# Designing a minibinder for the RsbT antagonist protein RsbS

The target is the RsbT antagonist protein RsbS from Eubacteriales.

Target sequence: MGKIPIIKIRNFLIVSLDGDLTDKSAIKLQSDILNKVYENTVKGVLIDISILDMVDSYLGKIIADMSAMIKLLGAETVLVGMKPNVAITLVEMGFNIDGIATSMNVETGIEMLENIIKSNAIQEVFFNELLKVRNDDM

Starting binder sequence: DEDERDQRMVELVLLFRRAVERGDFELAREAYDEIVEFADDDPDGEELVARLRRALRRFRRRLRRQ

This is the structural model for those sequences.
């Protein structure tokens, strides 16, 4: 029953899943990631699944549910190193994966997250400036 | 190279899934067709194509029933 380390680098969490994840350890990992996102200034979570040759329905559900909850907390998720057969398995299971990004490796995933975060910040500034203009015109 | 090819394949599979989620059969079929092209002569690719073809057929049947 090994603990899966959660590494924080800048505003990102990095977690690597291996093939030995049990039901208990998956639930614990999900809880630990969500708590860290909630308690910290975390803007993105990279979940490295590059060593997974297979995903079962339980692990697929954990990944999908965790990603949705991370989004609700205001952060983004990138799945790193997903293999094609894992991707099709997730499709066959019918999980909602809209809004989950993928990348080849951690470096590319960090770049993707930084671009998403930059784009969101620009939109927020523009929206706030638009609100100022509308209020002044009244 | 090989990692880039795998990532492109994953992106196409997820595009297919998003098209299914949105009820867009034409987009799902286009993604499937691209995957078929990428899976040329690879035994692992042939299995992936077969699995996705079944998903596409199920999607079409669901759309017919509304």
């Amino acid at each position: 029953m090994g603990k899966i380390p959660i590494i924080k680098i800048r505003n990102f969490l990095i977690v690597s899943l291996d093939g030995d994840l049990t039901d208990k350890s998956a639930i614990k990992l999900q809880s630990d990631i969500l708590n860290k996102v909630y308690e910290n200034t975390v803007k993105g979570v990279l979940i490295d699944i590059s060593i997974l040759d297979m995903v079962d329905s339980y692990l697929g559900k954990i990944i999908a549910d965790m990603s949705a909850m991370i989004k609700l907390l205001g952060a983004e998720t990138v799945l790193v190193g997903m293999k094609p057969n894992v991707a099709i398995t997730l499709v066959e299971m019918g999980f909602n994966i809209d809004g989950i990004a993928t990348s080849m490796n951690v470096e590319t995933g960090i770049e993707m997250l930084e671009n998403i975060i930059k784009s969101n910040a620009i939109q927020e500034v523009f929206f706030n400036e638009l609100l100022k203009v509308r209020n002044d015109d009244m | 190279d090989e990692d880039e090819r795998d990532q492109r394949m994953v992106e196409l599979v997820l595009l297919f899934r998003r098209a299914v989620e949105r009820g867009d059969f034409e987009l799902a079929r286009e993604a499937y067709d691209e995957i078929v092209e990428f899976a040329d002569d690879d035994p692992d690719g042939e299995e992936l194509v077969a699995r996705l073809r079944r998903a596409l057929r199920r999607f079409r049947r669901r759309l017919r029933r509304q």

All structures and binding outcomes described here are computed predictions, not experimental measurements.

## Trial 1: M9E

Consider M9E, on the binder's first helix, where methionine rests against target P84. Relative to the starting design, predicted affinity is essentially unchanged, so methionine stays. Glutamate reaches the same proline, which suggests that the hydrocarbon stem of either side chain is enough for this contact.

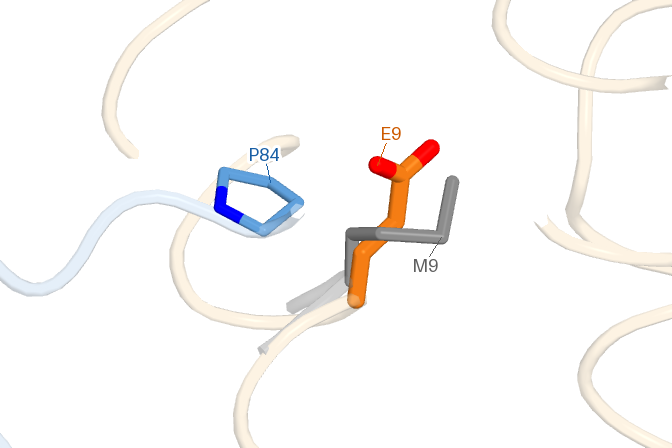
M9E beside target P84, with the old side chain in gray, the new one in orange and target residues in blue. These views use one predicted model apiece and draw its polar contacts as dashes; the text goes by what most predictions agree on, which may be fewer bonds.

## Trial 2: R17E

Binder R17 lies along target V91, G94 and I97 and hydrogen-bonds to the G94 backbone. R17E yields a binder predicted to grip about as firmly as the best design so far, and it is not kept. Glutamate retains V91 and I97 but loses G94, while binder R18 picks up target D98. Neither the positive charge nor that hydrogen bond seems essential.

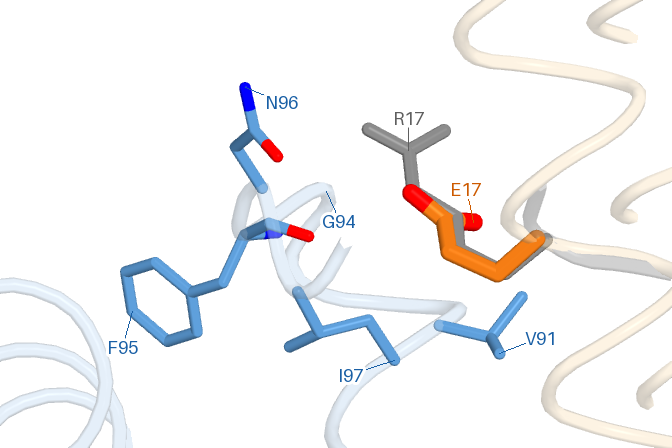
R17E with target V91 and the G94 to I97 loop.

## Trial 3: V10A

V10A shortens a binder side chain nestled among target M82, K83, P84, A87 and T102. With alanine in place, the binder is predicted to underperform the best design so far, so valine stays.

Alanine only grazes the site and no longer reaches T102. Binder L14 gains target M82, but packing loosens on the binder's third helix, between L48 and target P84 and between R51 and target E92. Valine's methyl groups probably fill a hollow that alanine leaves partly empty.

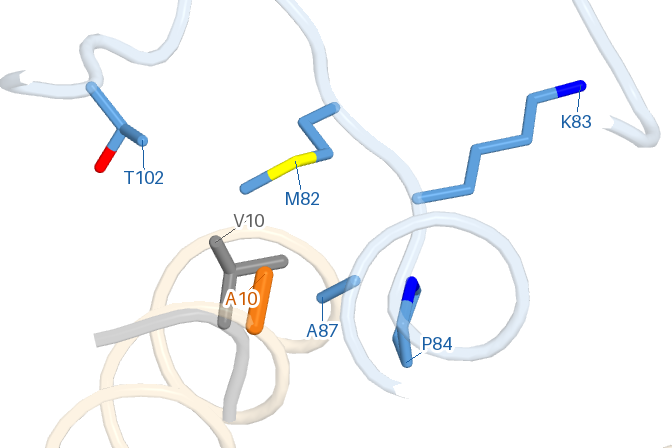
V10A among target M82, K83, P84, A87 and T102.

## Trial 4: V10Y

Now consider V10Y, which puts an aromatic ring where binder V10 meets target M82, P84, A87 and their neighbors. Predicted affinity falls far below that of the best design so far, and the substitution is dropped. The model cannot place this binder reliably, so there are no new contacts to interpret. Read alongside alanine, the result suggests a snug hollow that suits valine but has no room for tyrosine.

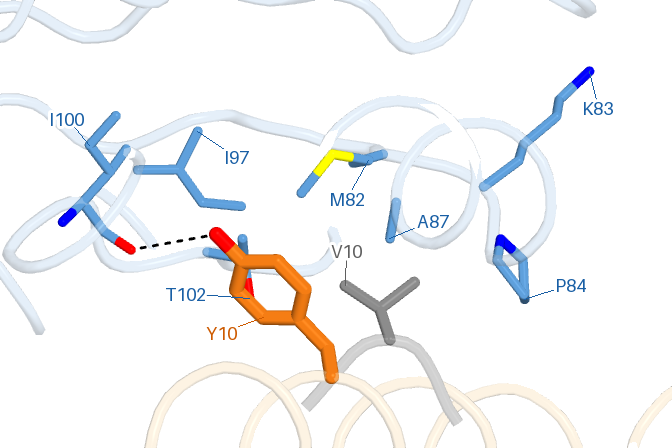
V10Y with surrounding target residues, including M82, P84, A87 and T102.

## Trial 5: E11K

Binder E11 only brushes target T102. Reversing its charge with E11K yields a binder expected to hold less firmly than the best design so far, so glutamate is retained.

Lysine finds no stable partner on the target. Nearby, binder Q7 loses its hydrogen bonds to target T102, and binder E4 comes away from target M104. E11 may therefore matter indirectly, by helping to position this stretch of helix.

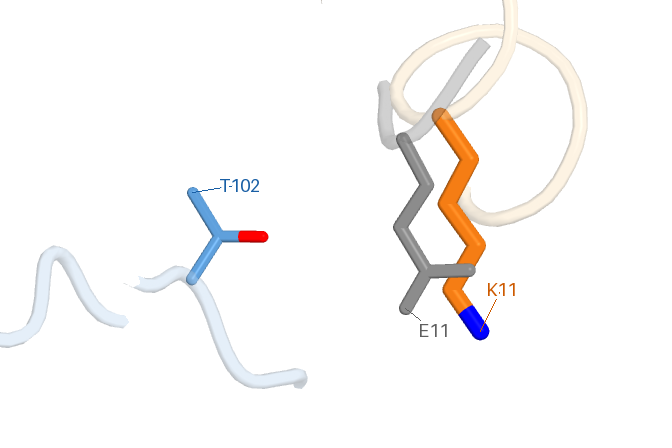
E11K near target T102.

## Trial 6: E21W and R51W

Binder E21 sits near the like charge of target D98. Binder R51, on the third helix, lies against target I88 and E92, hydrogen-bonding to T89 and forming a salt bridge with E92. With E21W and R51W in place, the binder is predicted to fall far short of the best design so far, and neither is kept.

No dependable bound arrangement emerges. Trading arginine's polar network for a bulky ring is a plausible cause, but the tryptophan at position 21 could also be responsible.

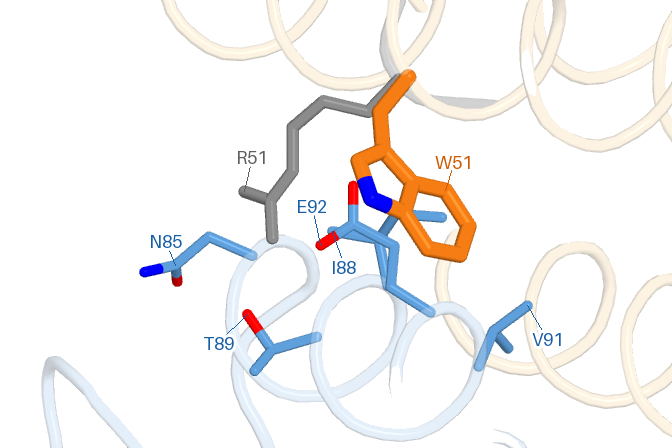
R51W, with the variant laid onto the earlier design's pose, near target N85, I88, T89, V91 and E92.

## Trial 7: D3G and E11G

Consider D3G with E11G, which strip the side chains from binder residues that skim target M104 and T102, respectively. Predicted affinity drops sharply relative to the best design so far, and the pair is discarded.

The binder's placement becomes uncertain. Such light contacts hardly explain so large a loss. Glycine favors flexibility over helix formation, however, so these substitutions may destabilize the helix that carries most of the interface.

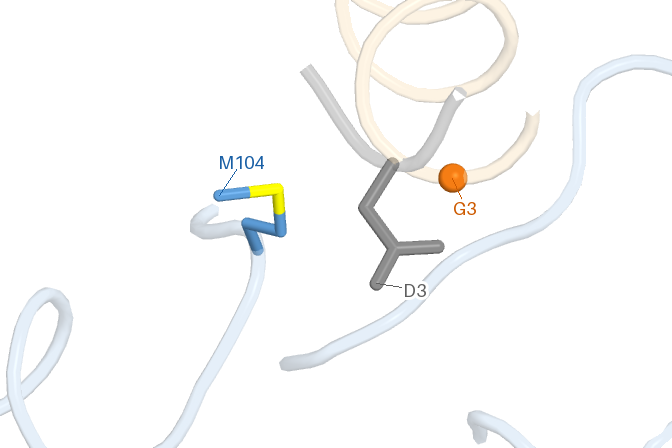
D3G near target M104.

## Trial 8: D3E and L52N

Binder D3 is at the fringe of target M104, while binder L52 leans on target I88. D3E with L52N yields a binder with a weaker predicted grip than the best design so far, so both are set aside.

The longer glutamate settles against M104, but asparagine scarcely reaches I88, and binder V10 loses target K83. A polar amide is a poor partner for isoleucine, making L52N the likelier culprit, although it is not tested alone.

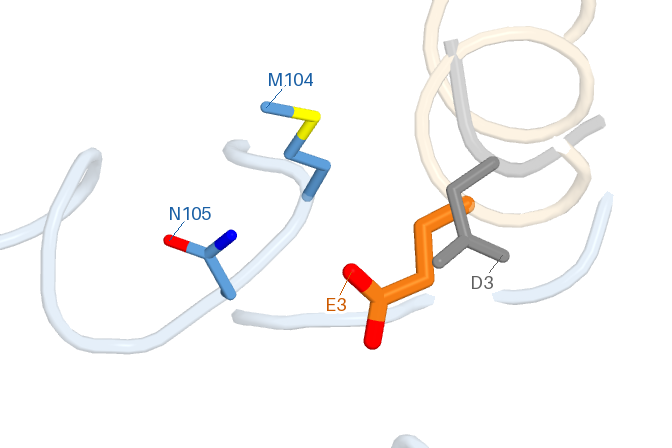
D3E beside target M104 and N105.

## Trial 9: R17S

R17S shortens the binder arginine that spans target V91, G94 and I97 and hydrogen-bonds to the G94 backbone. With serine in place, the binder is predicted to outperform the best design so far, and R17S is carried forward.

Serine makes only glancing contact with target V91, F95 and I97, while binder L14 gains target T102. Its own contacts do not explain the gain. Since the fairly long glutamate made no difference here, a small side chain may let the helix seat more comfortably.

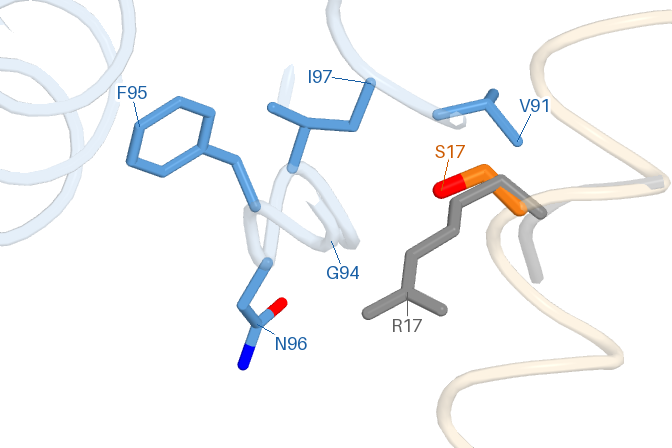
R17S facing target V91, G94, F95, N96 and I97.

## Trial 10: E4L and E21S

In the design carrying S17, binder E4 touches target M104 and binder E21 touches target N96. Consider E4L together with E21S. Predicted affinity is neither raised nor lowered appreciably, so the best design so far stands.

Leucine keeps the M104 contact, and serine leaves N96 for a faint contact with target D98. Neither added hydrophobicity nor removal of an acid near D98 shows a benefit, though opposing effects could cancel.

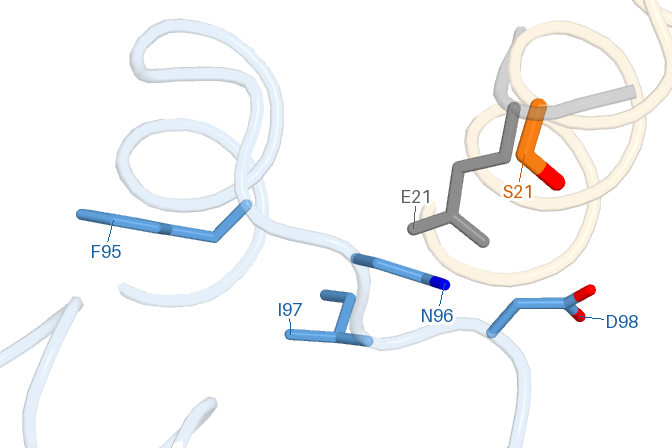
E21S beside the target loop from F95 to D98.

## Trial 11: E21R and L48V

Binder E21 rests on target N96, and binder L48 covers target P84 and I88. E21R with L48V yields a binder predicted to grip more firmly than the best design so far, and both join R17S.

Arginine stays against N96, hydrogen-bonds to it and forms a salt bridge with target D98, while valine keeps only P84. Other contacts shift: binder R18 gives up a salt bridge to D98, and target V91 now meets binder S17 instead of F16. A long, positive side chain suits this acidic loop and probably drives the gain, but the valine's share cannot be separated.

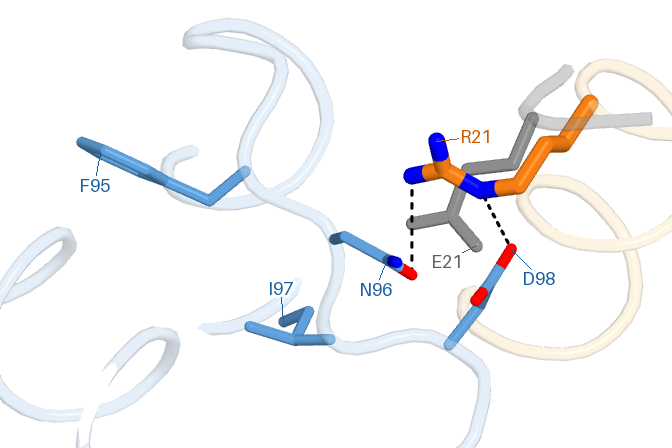
E21R with target F95, N96, I97 and D98.

## Trial 12: D3Q and L52V

By now binder D3 lies against target M104, and binder L52 still meets target I88. With D3Q and L52V in place, the binder is predicted to outperform the best design so far, and both are adopted.

Each new residue keeps its predecessor's partner. Binder R54 gains a salt bridge to target E92, while binder L14 and R18 lose some interactions with target D98. Unlike asparagine, valine preserves a nonpolar contact with I88, and its smaller size may let the third helix settle toward E92. Glutamine could contribute too.

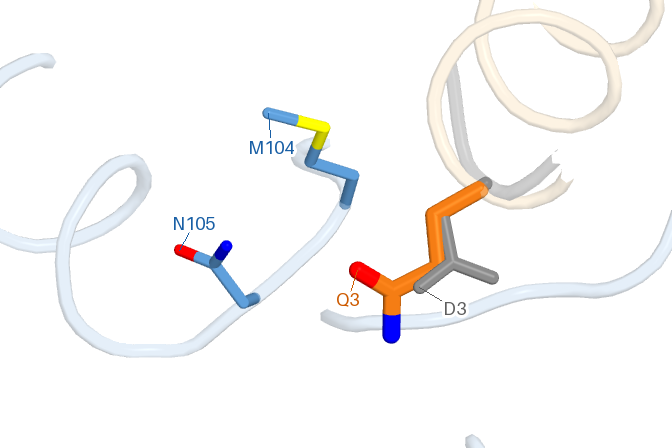
D3Q next to target M104 and N105.

## Trial 13: D6N

Consider D6N, which neutralizes a binder aspartate lying against target P84. Predicted affinity stays level with the best design so far, and aspartate remains. The similarly shaped asparagine makes the same contact, so charge appears to matter little here.

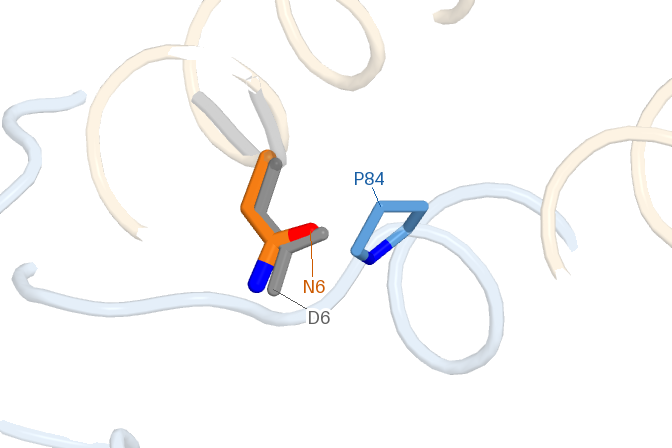
D6N against target P84.

## Trial 14: V13H and S17A

Binder V13 sits against target A87 and I88, while binder S17 now touches target V91 and hydrogen-bonds to D98. V13H with S17A yields a binder predicted to grip far less firmly than the best design so far, and neither is retained.

Histidine still meets A87 and I88, and alanine contacts target I97 but cannot form serine's hydrogen bond. Despite new contacts for binder Q3 and V10, binder V48 leaves target P84 and the bridge from binder R54 to target E92 breaks. A polar ring on this nonpolar patch may push the third helix away, and the missing hydroxyl may add to the cost.

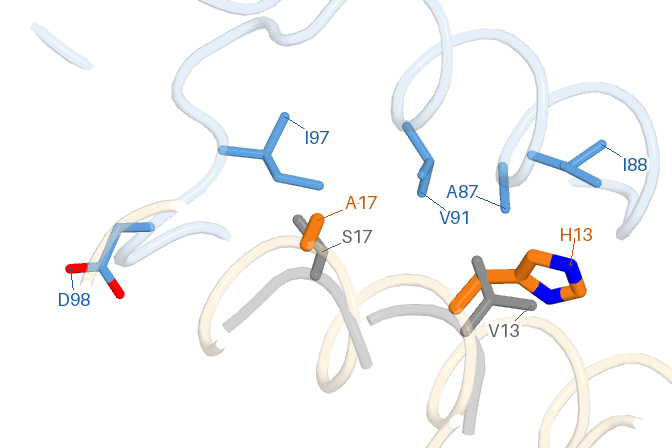
V13H and S17A with target A87, I88, V91, I97 and D98.

## Trial 15: Q7N and E11T

Binder Q7 runs along target T102, S103 and M104, hydrogen-bonding to both the side chain and backbone of T102, which binder E11 brushes. With Q7N and E11T in place, the binder is predicted to underperform the best design so far by a wide margin, so both are rejected.

Asparagine keeps the side-chain hydrogen bond but loses the backbone bond and the packing against T102. Threonine remains peripheral, and binder R51 loses packing against target E92. Glutamine's extra reach probably matters, though threonine's weaker preference for helices could also contribute.

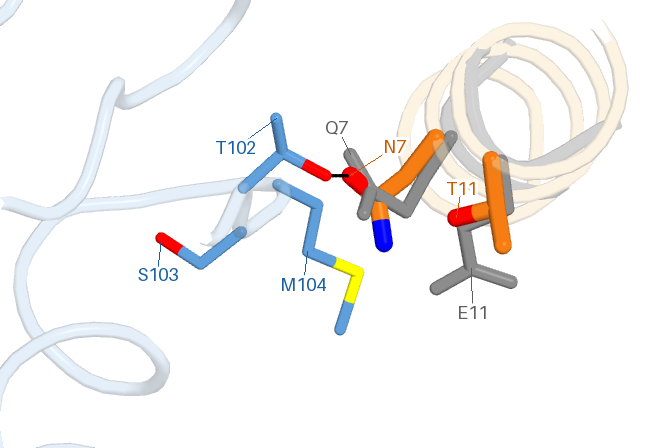
Q7N and E11T alongside target T102, S103 and M104.

## Trial 16: E4V and F16M

Consider E4V with F16M. Binder E4 touches target M104, whereas binder F16 no longer has a consistent target partner. Predicted affinity is greatly lowered relative to the best design so far, and the pair is dropped.

Valine keeps M104, and methionine stays off the target. Binder V48 loses target P84, but V10, V13 and R51 gain contacts, so the interface does not readily explain the loss. The cause may be internal: valine is a poorer helix former, and phenylalanine may support the binder's core.

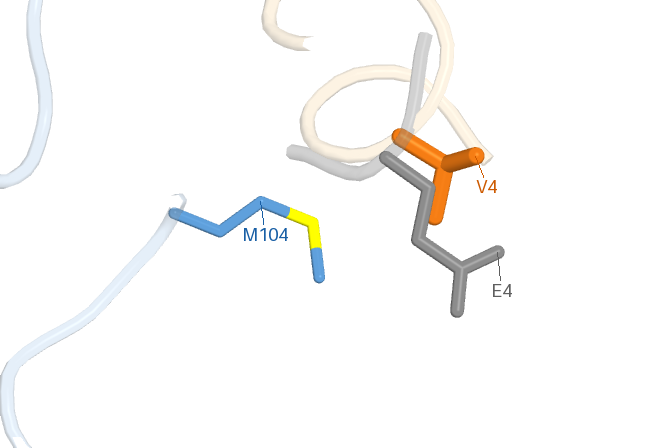
E4V beside target M104.

## Trial 17: D6Q and V13L

Binder D6 adjoins target P84, and binder V13 contacts target A87 and I88. D6Q with V13L yields a binder expected to grip less firmly than the best design so far, so neither is kept.

Glutamine retains P84, and leucine extends to it while keeping A87 and I88. As in the histidine variant, binder V48 loses target P84 and binder R54 loses its bridge to target E92. This recurrence suggests that extra bulk at position 13 displaces the third helix, although neither variant isolates that position.

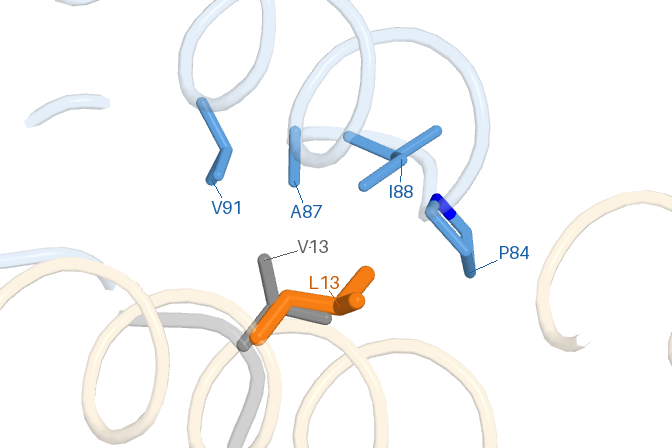
V13L among target P84, A87, I88 and V91.

## The best design and what the target wants

The best design overall comes from trial 12 and carries D3Q, R17S, E21R, L48V and L52V. It is predicted to bind far better than the starting design, with a confidently modelled interface.

Final binder sequence: DEQERDQRMVELVLLFSRAVRRGDFELAREAYDEIVEFADDDPDGEEVVARVRRALRRFRRRLRRQ

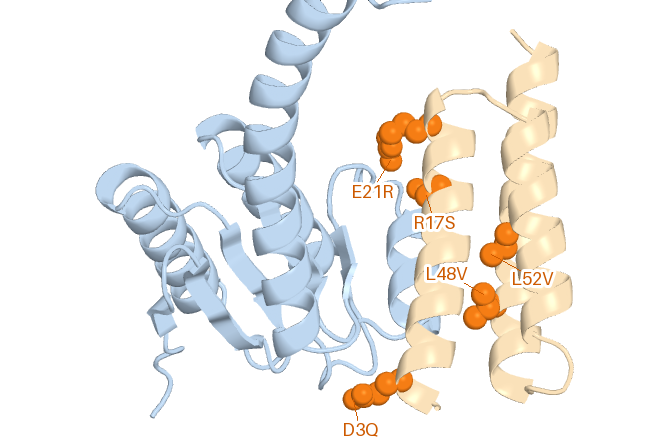
The final complex, with the target in pale blue, the binder in pale orange and side chains that differ from the start as orange spheres.

The predictions favor compact nonpolar side chains against the target surface around M82, P84, A87 and I88. Valine at binder position 10 has the most direct support, since both a smaller and a larger residue fare worse. Valines at 13, 48 and 52 complete this surface, on evidence from paired substitutions, and binder L14 covers target I97.

Around that center, the predictions favor polar residues with suitable reach: binder Q7 for target T102, a small serine at 17 and an arginine at 21 for the loop bearing target D98, and binder R51 and R54 for target E92. Binder positions 6 and 9 tolerate the changes tried, while E11 and F16 seem worth preserving despite little direct contact.

The predictions argue against extra bulk at binder positions 10 and 13 and a positive charge at 11. More tentatively, they discourage shortening Q7, placing a polar residue against target I88, introducing tryptophans at the polar rim, or putting glycines in the binder's first helix.